A nanobody against a Patescibacteria lactamase

The nanobody covers a patch of strands and adjoining loops on a lactamase from the Patescibacteria group. The strands offer hydrophobic side chains and an exposed backbone edge, while the loops carry acidic residues and a lysine. All structures and binding effects described here are computed by a model, not measured.

Target sequence: MVITYAGGYCFKVSSGDTMLAINPPSQTSEMKVSKFGADVVFISANHKDWDGEETASHGGKEPFVLRGPGAYEIGDVAVEGYPTEGAVGGEIENFKNTIYSVQFDGMHIVLLGALSNAKLPQSARANLDDVDIIFVPIGADTLDAKGSHDLVTTLEPRLVIPYQVGKGDDIKEFLKTAGSTAVKPVEKLTLRAKDLQGNEGEIALLK

Starting nanobody: QVQLQESGGGLVQAGGSLRLSCAASGNIDEYGTMGWYRQAPGKEREFVAAITRSDLKAYADSVKGRFTISRDNAKNTVYLQMNSLKPEDTAVYYCASNSERYWGQGTQVTVSS

Predicted starting complex, target first:
Amino acid sequence: MVITYAGGYCFKVSSGDTMLAINPPSQTSEMKVSKFGADVVFISANHKDWDGEETASHGGKEPFVLRGPGAYEIGDVAVEGYPTEGAVGGEIENFKNTIYSVQFDGMHIVLLGALSNAKLPQSARANLDDVDIIFVPIGADTLDAKGSHDLVTTLEPRLVIPYQVGKGDDIKEFLKTAGSTAVKPVEKLTLRAKDLQGNEGEIALLK
Amino acid sequence: QVQLQESGGGLVQAGGSLRLSCAASGNIDEYGTMGWYRQAPGKEREFVAAITRSDLKAYADSVKGRFTISRDNAKNTVYLQMNSLKPEDTAVYYCASNSERYWGQGTQVTVSS
Repeated sequence: MVITYAGGYCFKVSSGDTMLAINPPSQTSEMKVSKFGADVVFISANHKDWDGEETASHGGKEPFVLRGPGAYEIGDVAVEGYPTEGAVGGEIENFKNTIYSVQFDGMHIVLLGALSNAKLPQSARANLDDVDIIFVPIGADTLDAKGSHDLVTTLEPRLVIPYQVGKGDDIKEFLKTAGSTAVKPVEKLTLRAKDLQGNEGEIALLK
Repeated sequence: QVQLQESGGGLVQAGGSLRLSCAASGNIDEYGTMGWYRQAPGKEREFVAAITRSDLKAYADSVKGRFTISRDNAKNTVYLQMNSLKPEDTAVYYCASNSERYWGQGTQVTVSS
């Protein structure tokens, strides 16, 4: 599995011939992400900064697009999405954010989108055990450093990938709260499920 | 301009099988990803299955292992093979593009117990 940061709130996750796109911005967003081709696109919120599947449709690619809650199998990808409270477009609204539980490349990946409340719905919590990788929003009206740390402590993921929401340095405070101030950003993560064995809340920063 | 026409719906006993077809017309370059959706009386339309131009297949969890999507690009036709049908599968089935720009008229599938 290879994980890269594409800009904005967008991550690319690939294994073999399969490319996943997480929350690419639309062409109308002020967030500029170079176009690329993906097979599956995850959209957590209906907002120009989160819902630009066209950014991931480059080179004649037409991805399968997940736009909200449900349970799906797409090729070798299994997904379950749950509606949550989210901070979208500067407003906190119930059921306007989708978190995704993803089975891909032998790993359990959790995508939190624009989550604004560390207390997850019971239906989601029942399906969020044995987490390998979690992508966590930090900043603005999403999670703060305490809220994100509480959630990570509850879910016990092996690897944590925080991303900054809004302008600020909220990731720095998150690293302090986790006792992980020495973490340095990397351009990509290349990993297998066995590389995460024995990990407990390890933090990776992507640039 | 793309036009979609479904066929193959009908009445079937639980445990039975049906094969739906979606014939596409118009400009072939506009067909891209094709999908099946369904709507039961009093319920919202829900995703069933899709197939991309590159043959990536997606299924709703409720139909996984029972339904199979396929296509014949030479005929501009998408198929939905529905096996082990349950009364809960009773709905109007629609063919659509992945962007939901083009919809067929729908075909009724009724699964009796």

Numbering is sequential along each chain and follows no antibody scheme. At the start, binder Lys57, Tyr59 and Asp61 pair backbone to backbone with target Gly75, Glu73 and Ala71. Binder Phe47, Ala50, Leu56 and Ala58 cover the area around target Phe64, Tyr72 and Ile74, and binder Thr33 hydrogen-bonds to target Glu62. Changes always refer to the binder.

The first mutant combines I28T in CDR1 with T52N in CDR2, and computed binding goes up. Position 28 has no lasting contact in either form. Binder Thr52 only grazes target Glu62 and Phe64, whereas Asn52 hydrogen-bonds to the backbone of the first and rests against the second. Its longer reach may explain the gain, although binder Thr33 loses its bonds to Glu62 and neither change is tested alone. Both are kept.

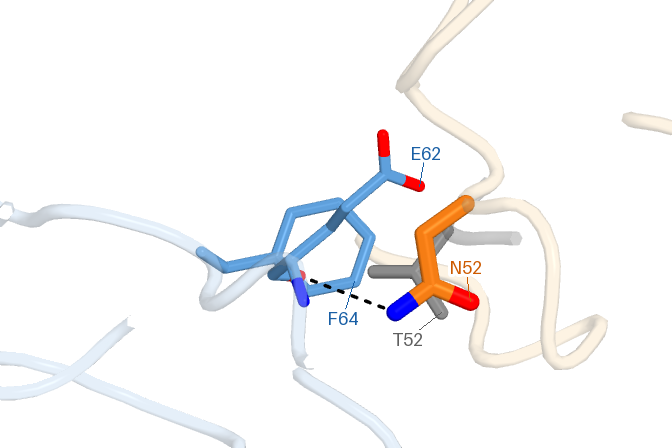
T52N beside target Glu62 and Phe64, with the old side chain gray, the new one orange and target residues blue. These views use one predicted model apiece and draw its polar contacts as dashes; some don't hold up in repeat predictions, and the text doesn't count them.

Adding S54D and Y59R in CDR2 brings a predicted gain. Binder Arg59 keeps the backbone bond to target Glu73 and adds a salt bridge to it, while binder Asp54 comes just within reach of target Lys61, where serine has no contact. Each faces an opposite charge, so either could help. Both join the running best.

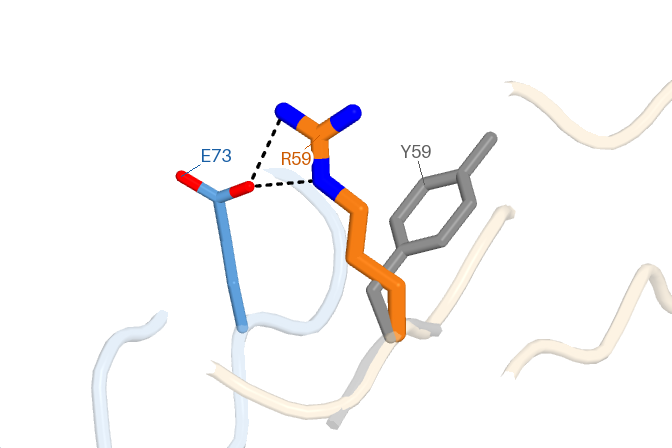
Y59R beside target Glu73.

With T33Y in CDR1 and R59K, computed binding goes down. Binder Tyr33 lies across target Glu62, Pro63 and Phe64, but lacks the backbone bond to Glu62 that threonine makes in the running best. Binder Ala50, Asn52 and Leu56 come away from Phe64, perhaps displaced by the ring, and Lys59 makes no salt bridge to target Glu73. The pair is dropped.

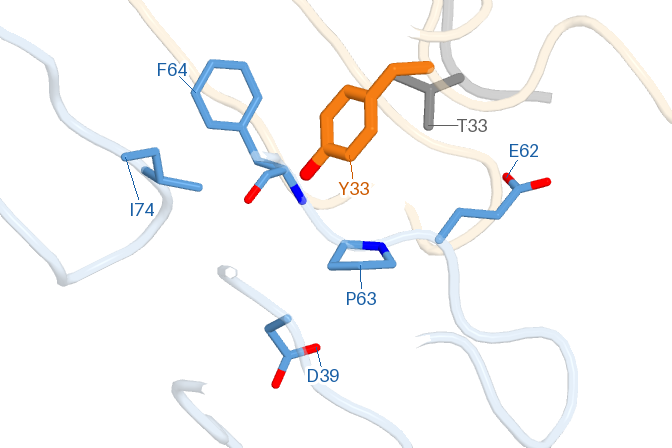
T33Y among target Asp39, Glu62, Pro63, Phe64 and Ile74.

T33I alone gives a predicted gain and is carried forward. In place of threonine's backbone bond to target Glu62, isoleucine packs against that residue and still touches target Phe64. A compact hydrophobic side chain appears to suit the edge of this aromatic ring.

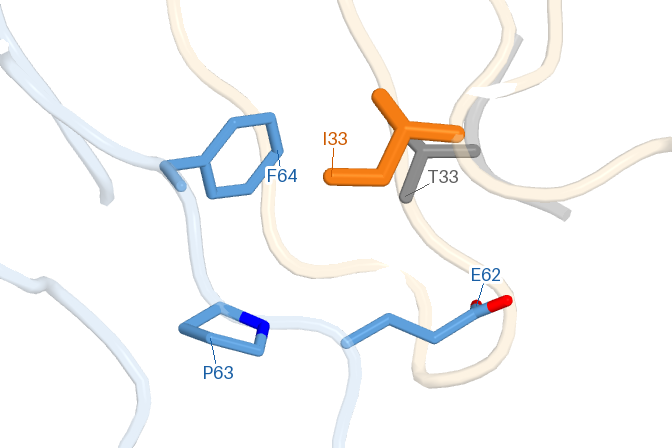
T33I beside target Glu62, Pro63 and Phe64.

The next mutant pairs G32D in CDR1 with N52R, and computed binding rises. Binder Arg52 retains asparagine's contacts, adds a salt bridge to target Asp39 and lies along target Lys61. Binder Asp32 hydrogen-bonds to the backbone of target Glu62, which glycine hardly reaches. Binder Ser99 also gains a bond to Glu62 as Arg53 lets go of it. Both new residues sit near like charges, a cost the added bonds seem to outweigh, and both are kept.

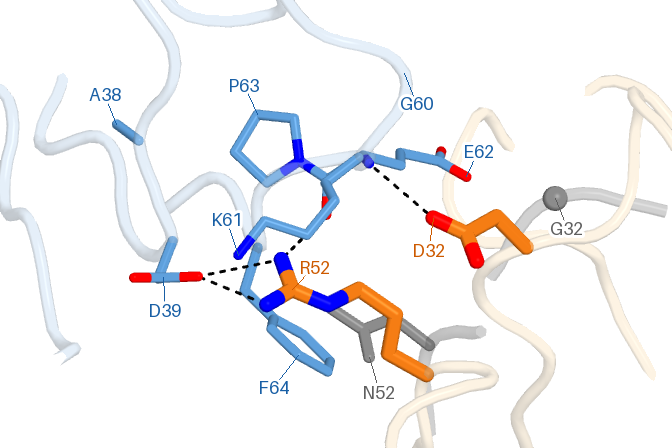
N52R and G32D near target Asp39, Lys61, Glu62 and Phe64.

R52E, K57M and R59H together produce a large predicted loss and are discarded. The model cannot place this mutant reliably, so its contacts are unknown. The changes remove the arginines that pair with target Asp39 and Glu73, and binder Glu52 would plausibly repel Asp39.

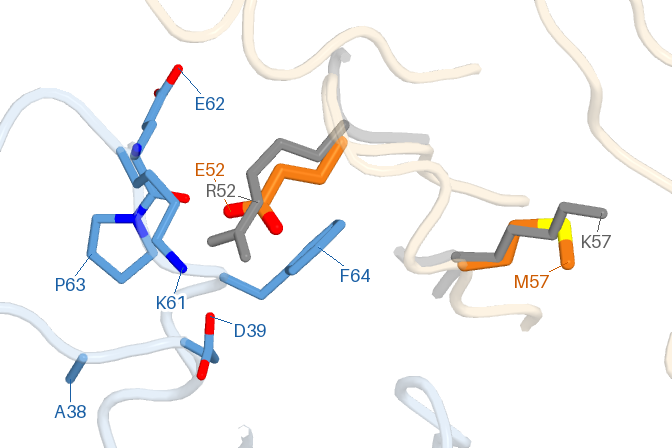
R52E and K57M laid onto the earlier design's pose, with target Asp39, Lys61, Glu62 and Phe64.

K57A and R59Y, joined by S99K in CDR3, leave computed binding about the same. The backbone bonds to target Gly75 and Glu73 survive, while binder Lys99 loses serine's bond to target Glu62. Binder Tyr59 cannot form a salt bridge with Glu73, but Lys64 in the binder's framework does, which may compensate. The running best stands.

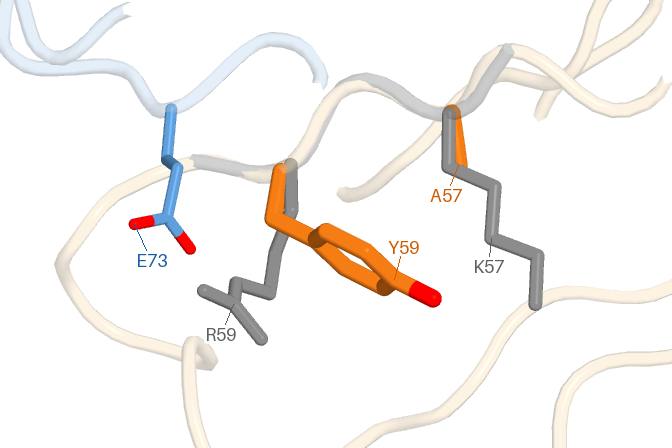
K57A and R59Y with target Glu73.

On its own, K57A makes no appreciable difference to predicted binding and is not adopted. This position holds target Gly75 through its backbone, which alanine does as well as lysine, so the long side chain seems dispensable.

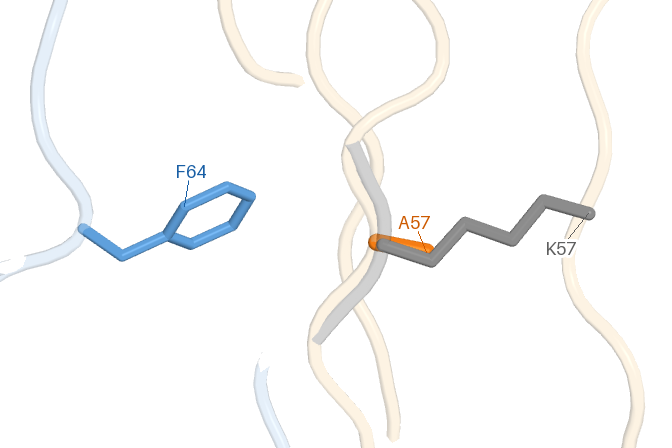
K57A with target Phe64.

When K57A is combined with Y31I in CDR1 and N98G in CDR3, computed binding goes up. Position 31 has no steady contact before or after, the bond to target Gly75 persists, and binder Gly98 touches target Glu62 less than asparagine does. The contacts do not explain the gain, though the neutrality of K57A alone points toward the other changes. All three enter the running best.

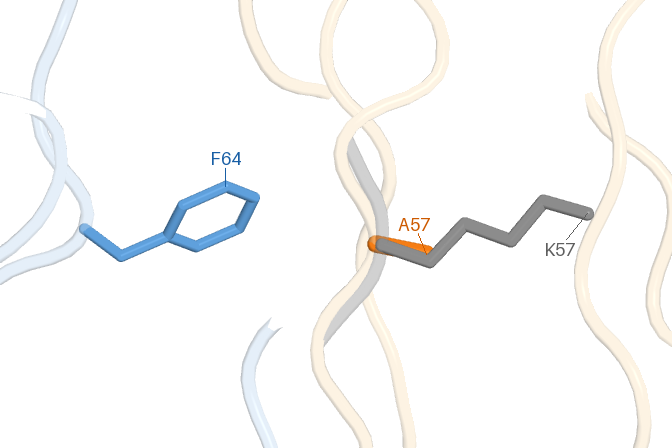
K57A in this triple mutant, with target Phe64.

I33R results in a predicted loss. Arginine preserves isoleucine's contacts with target Glu62 and Phe64 and adds a hydrogen bond to the backbone of target Pro63, but binder Leu56 separates from target Ile74. The extra bond may not repay the lost packing and the cost of holding a charge beside a hydrophobic patch. Isoleucine stays.

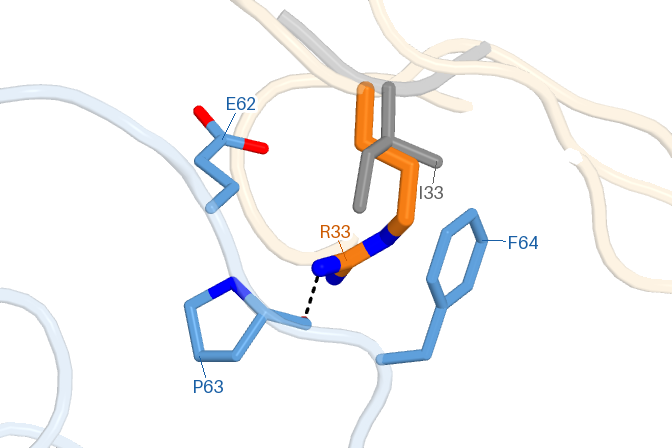
I33R beside target Glu62, Pro63 and Phe64.

With L56V in CDR2 and S99Y, computed binding falls. Binder Leu56 spans target Asp39, Phe64 and Ile74, whereas the shorter valine reaches only Phe64. Binder Tyr99 trades a backbone bond to target Glu62 for a hydrogen bond to target Ser57 and packing against target Glu62 and Pro63. The salt bridge from binder Asp54 to target Lys61 also breaks. The new contacts apparently fall short of the old, and neither change is kept.

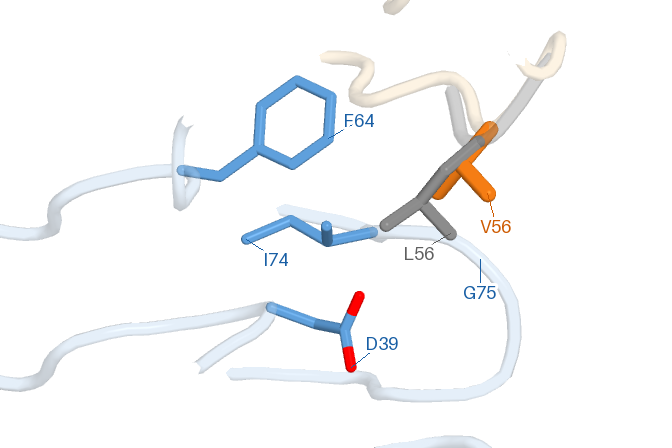
L56V among target Asp39, Phe64, Ile74 and Gly75.

The mutant carrying D32L and R59Y shows a large predicted loss and is set aside. Binder Leu32 still touches target Glu62, but its side chain cannot hydrogen-bond, and binder Ile33 loses the backbone bond it now makes to that residue. The salt bridges to target Lys61 and Glu73 disappear too. Since R59Y is tolerated in an earlier combination, suspicion falls on D32L, although this time binder Lys64 gains no replacement salt bridge.

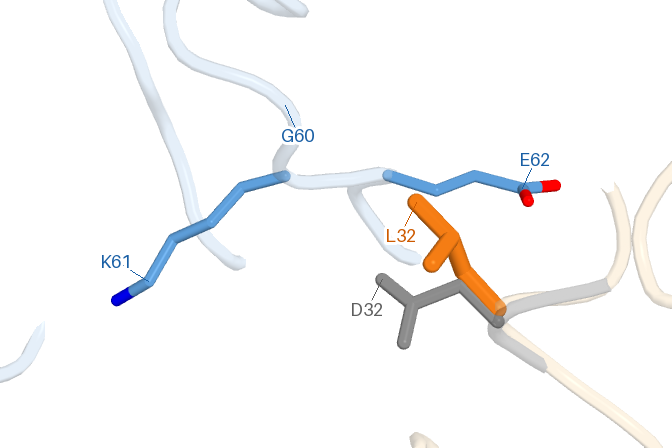
D32L beside target Gly60, Lys61 and Glu62.

D32E with L56H sends computed binding sharply down, leaving no trustworthy pose. Glutamate may be too long to reproduce aspartate's bond to the backbone of target Glu62, and histidine may be too polar for leucine's place against target Phe64 and Ile74. The two effects cannot be separated, and both changes are dropped.

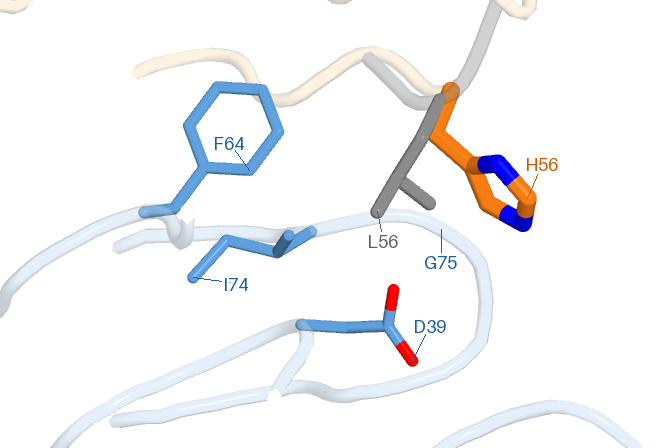
L56H laid onto the earlier design's pose, among target Asp39, Phe64, Ile74 and Gly75.

For I33K with R52Y, the predicted loss is large. Binder Lys33 keeps the backbone bond to target Glu62 but gives up isoleucine's packing. Binder Tyr52 bonds to the backbone of target Glu62 and Phe64, yet cannot replace the salt bridge to target Asp39. Binder Asp32, Asp54 and Leu56 also lose contacts, suggesting that these neighbors depend on one another. The running best is unchanged.

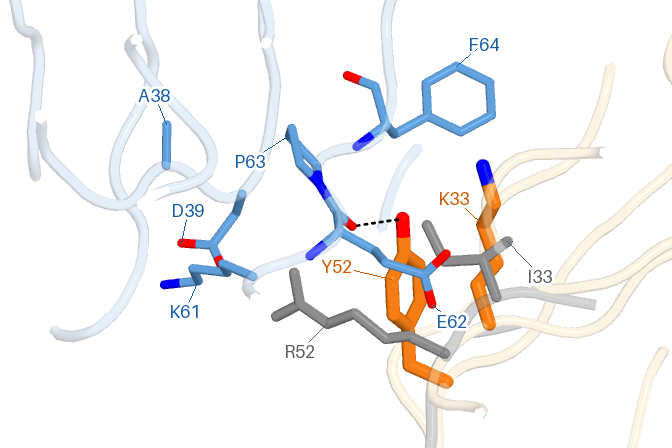
R52Y and I33K near target Asp39, Lys61, Glu62 and Phe64.

L56F and A58W, both in CDR2, lower computed binding greatly and are rejected. The model finds no dependable placement for this mutant. In the running best, leucine and alanine both lie against target Phe64 and Ile74, so there is probably too little room for two aromatic rings.

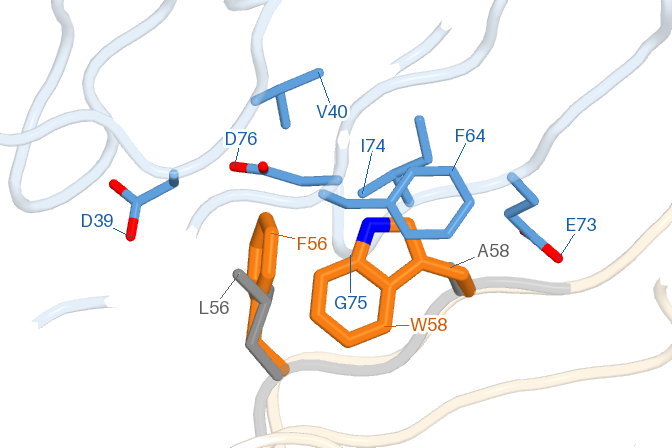
L56F and A58W with target Asp39, Phe64, Glu73, Ile74 and Gly75.

With R52E and R59K, computed binding drops steeply, the pose is uncertain, and neither change is retained. Lysine preserves the positive charge facing target Glu73, but glutamate reverses the one facing target Asp39. Repulsion there would fit both mutants containing R52E, though each also alters position 59.

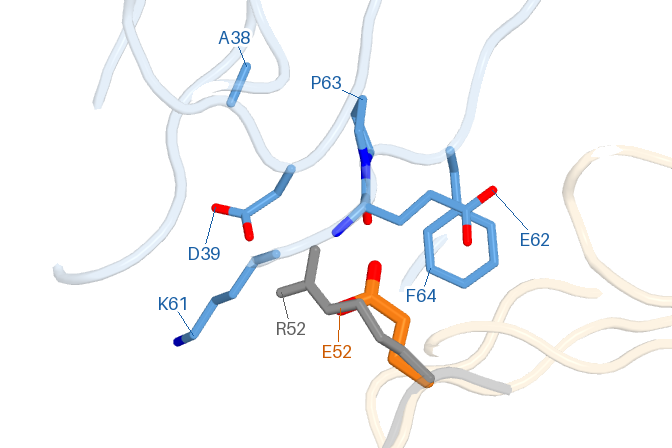
R52E laid onto the earlier design's pose, near target Asp39, Lys61, Glu62 and Phe64.

The best design overall is the mutant that adds Y31I, K57A and N98G. It differs from the start by I28T, Y31I, G32D, T33I, T52R, S54D, K57A, Y59R and N98G, and has much higher computed binding and a confidently modelled interface.

Final nanobody: QVQLQESGGGLVQAGGSLRLSCAASGNTDEIDIMGWYRQAPGKEREFVAAIRRDDLAARADSVKGRFTISRDNAKNTVYLQMNSLKPEDTAVYYCASGSERYWGQGTQVTVSS

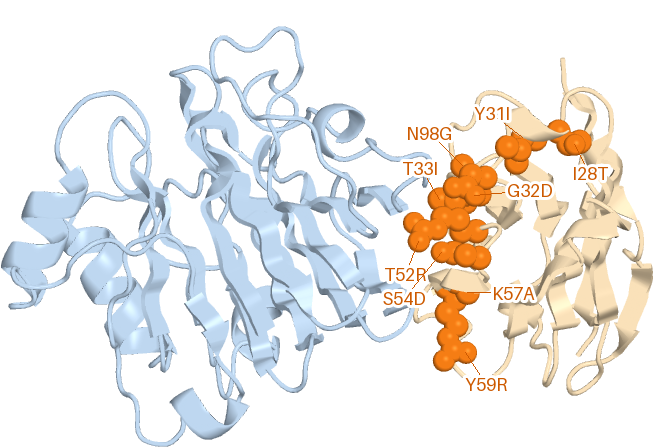
The whole final complex, with the target pale blue, the binder pale orange and side chains that differ from the start as orange spheres.

The predictions favor a binder that pairs its backbone at positions 57, 59 and 61 with target Gly75, Glu73 and Ala71, with either lysine or alanine serving at 57. They favor modest hydrophobic side chains over target Phe64 and Ile74, supplied by binder Ile33, Leu56 and Ala58, with binder Phe47 against target Tyr72. Around this core, binder Arg52, Asp54 and Arg59 meet the opposite charges of target Asp39, Lys61 and Glu73, though the last pairing appears replaceable. Binder Asp32 and Arg52 hold the backbone of target Glu62, and binder Ser99 bonds to the same residue.

The predictions disfavor arginine at 33. On the weaker evidence of combined changes, they also disfavor tyrosine or lysine at 33, glutamate or tyrosine at 52, leucine or glutamate at 32, a shorter or polar residue at 56, and aromatic bulk at 56 and 58.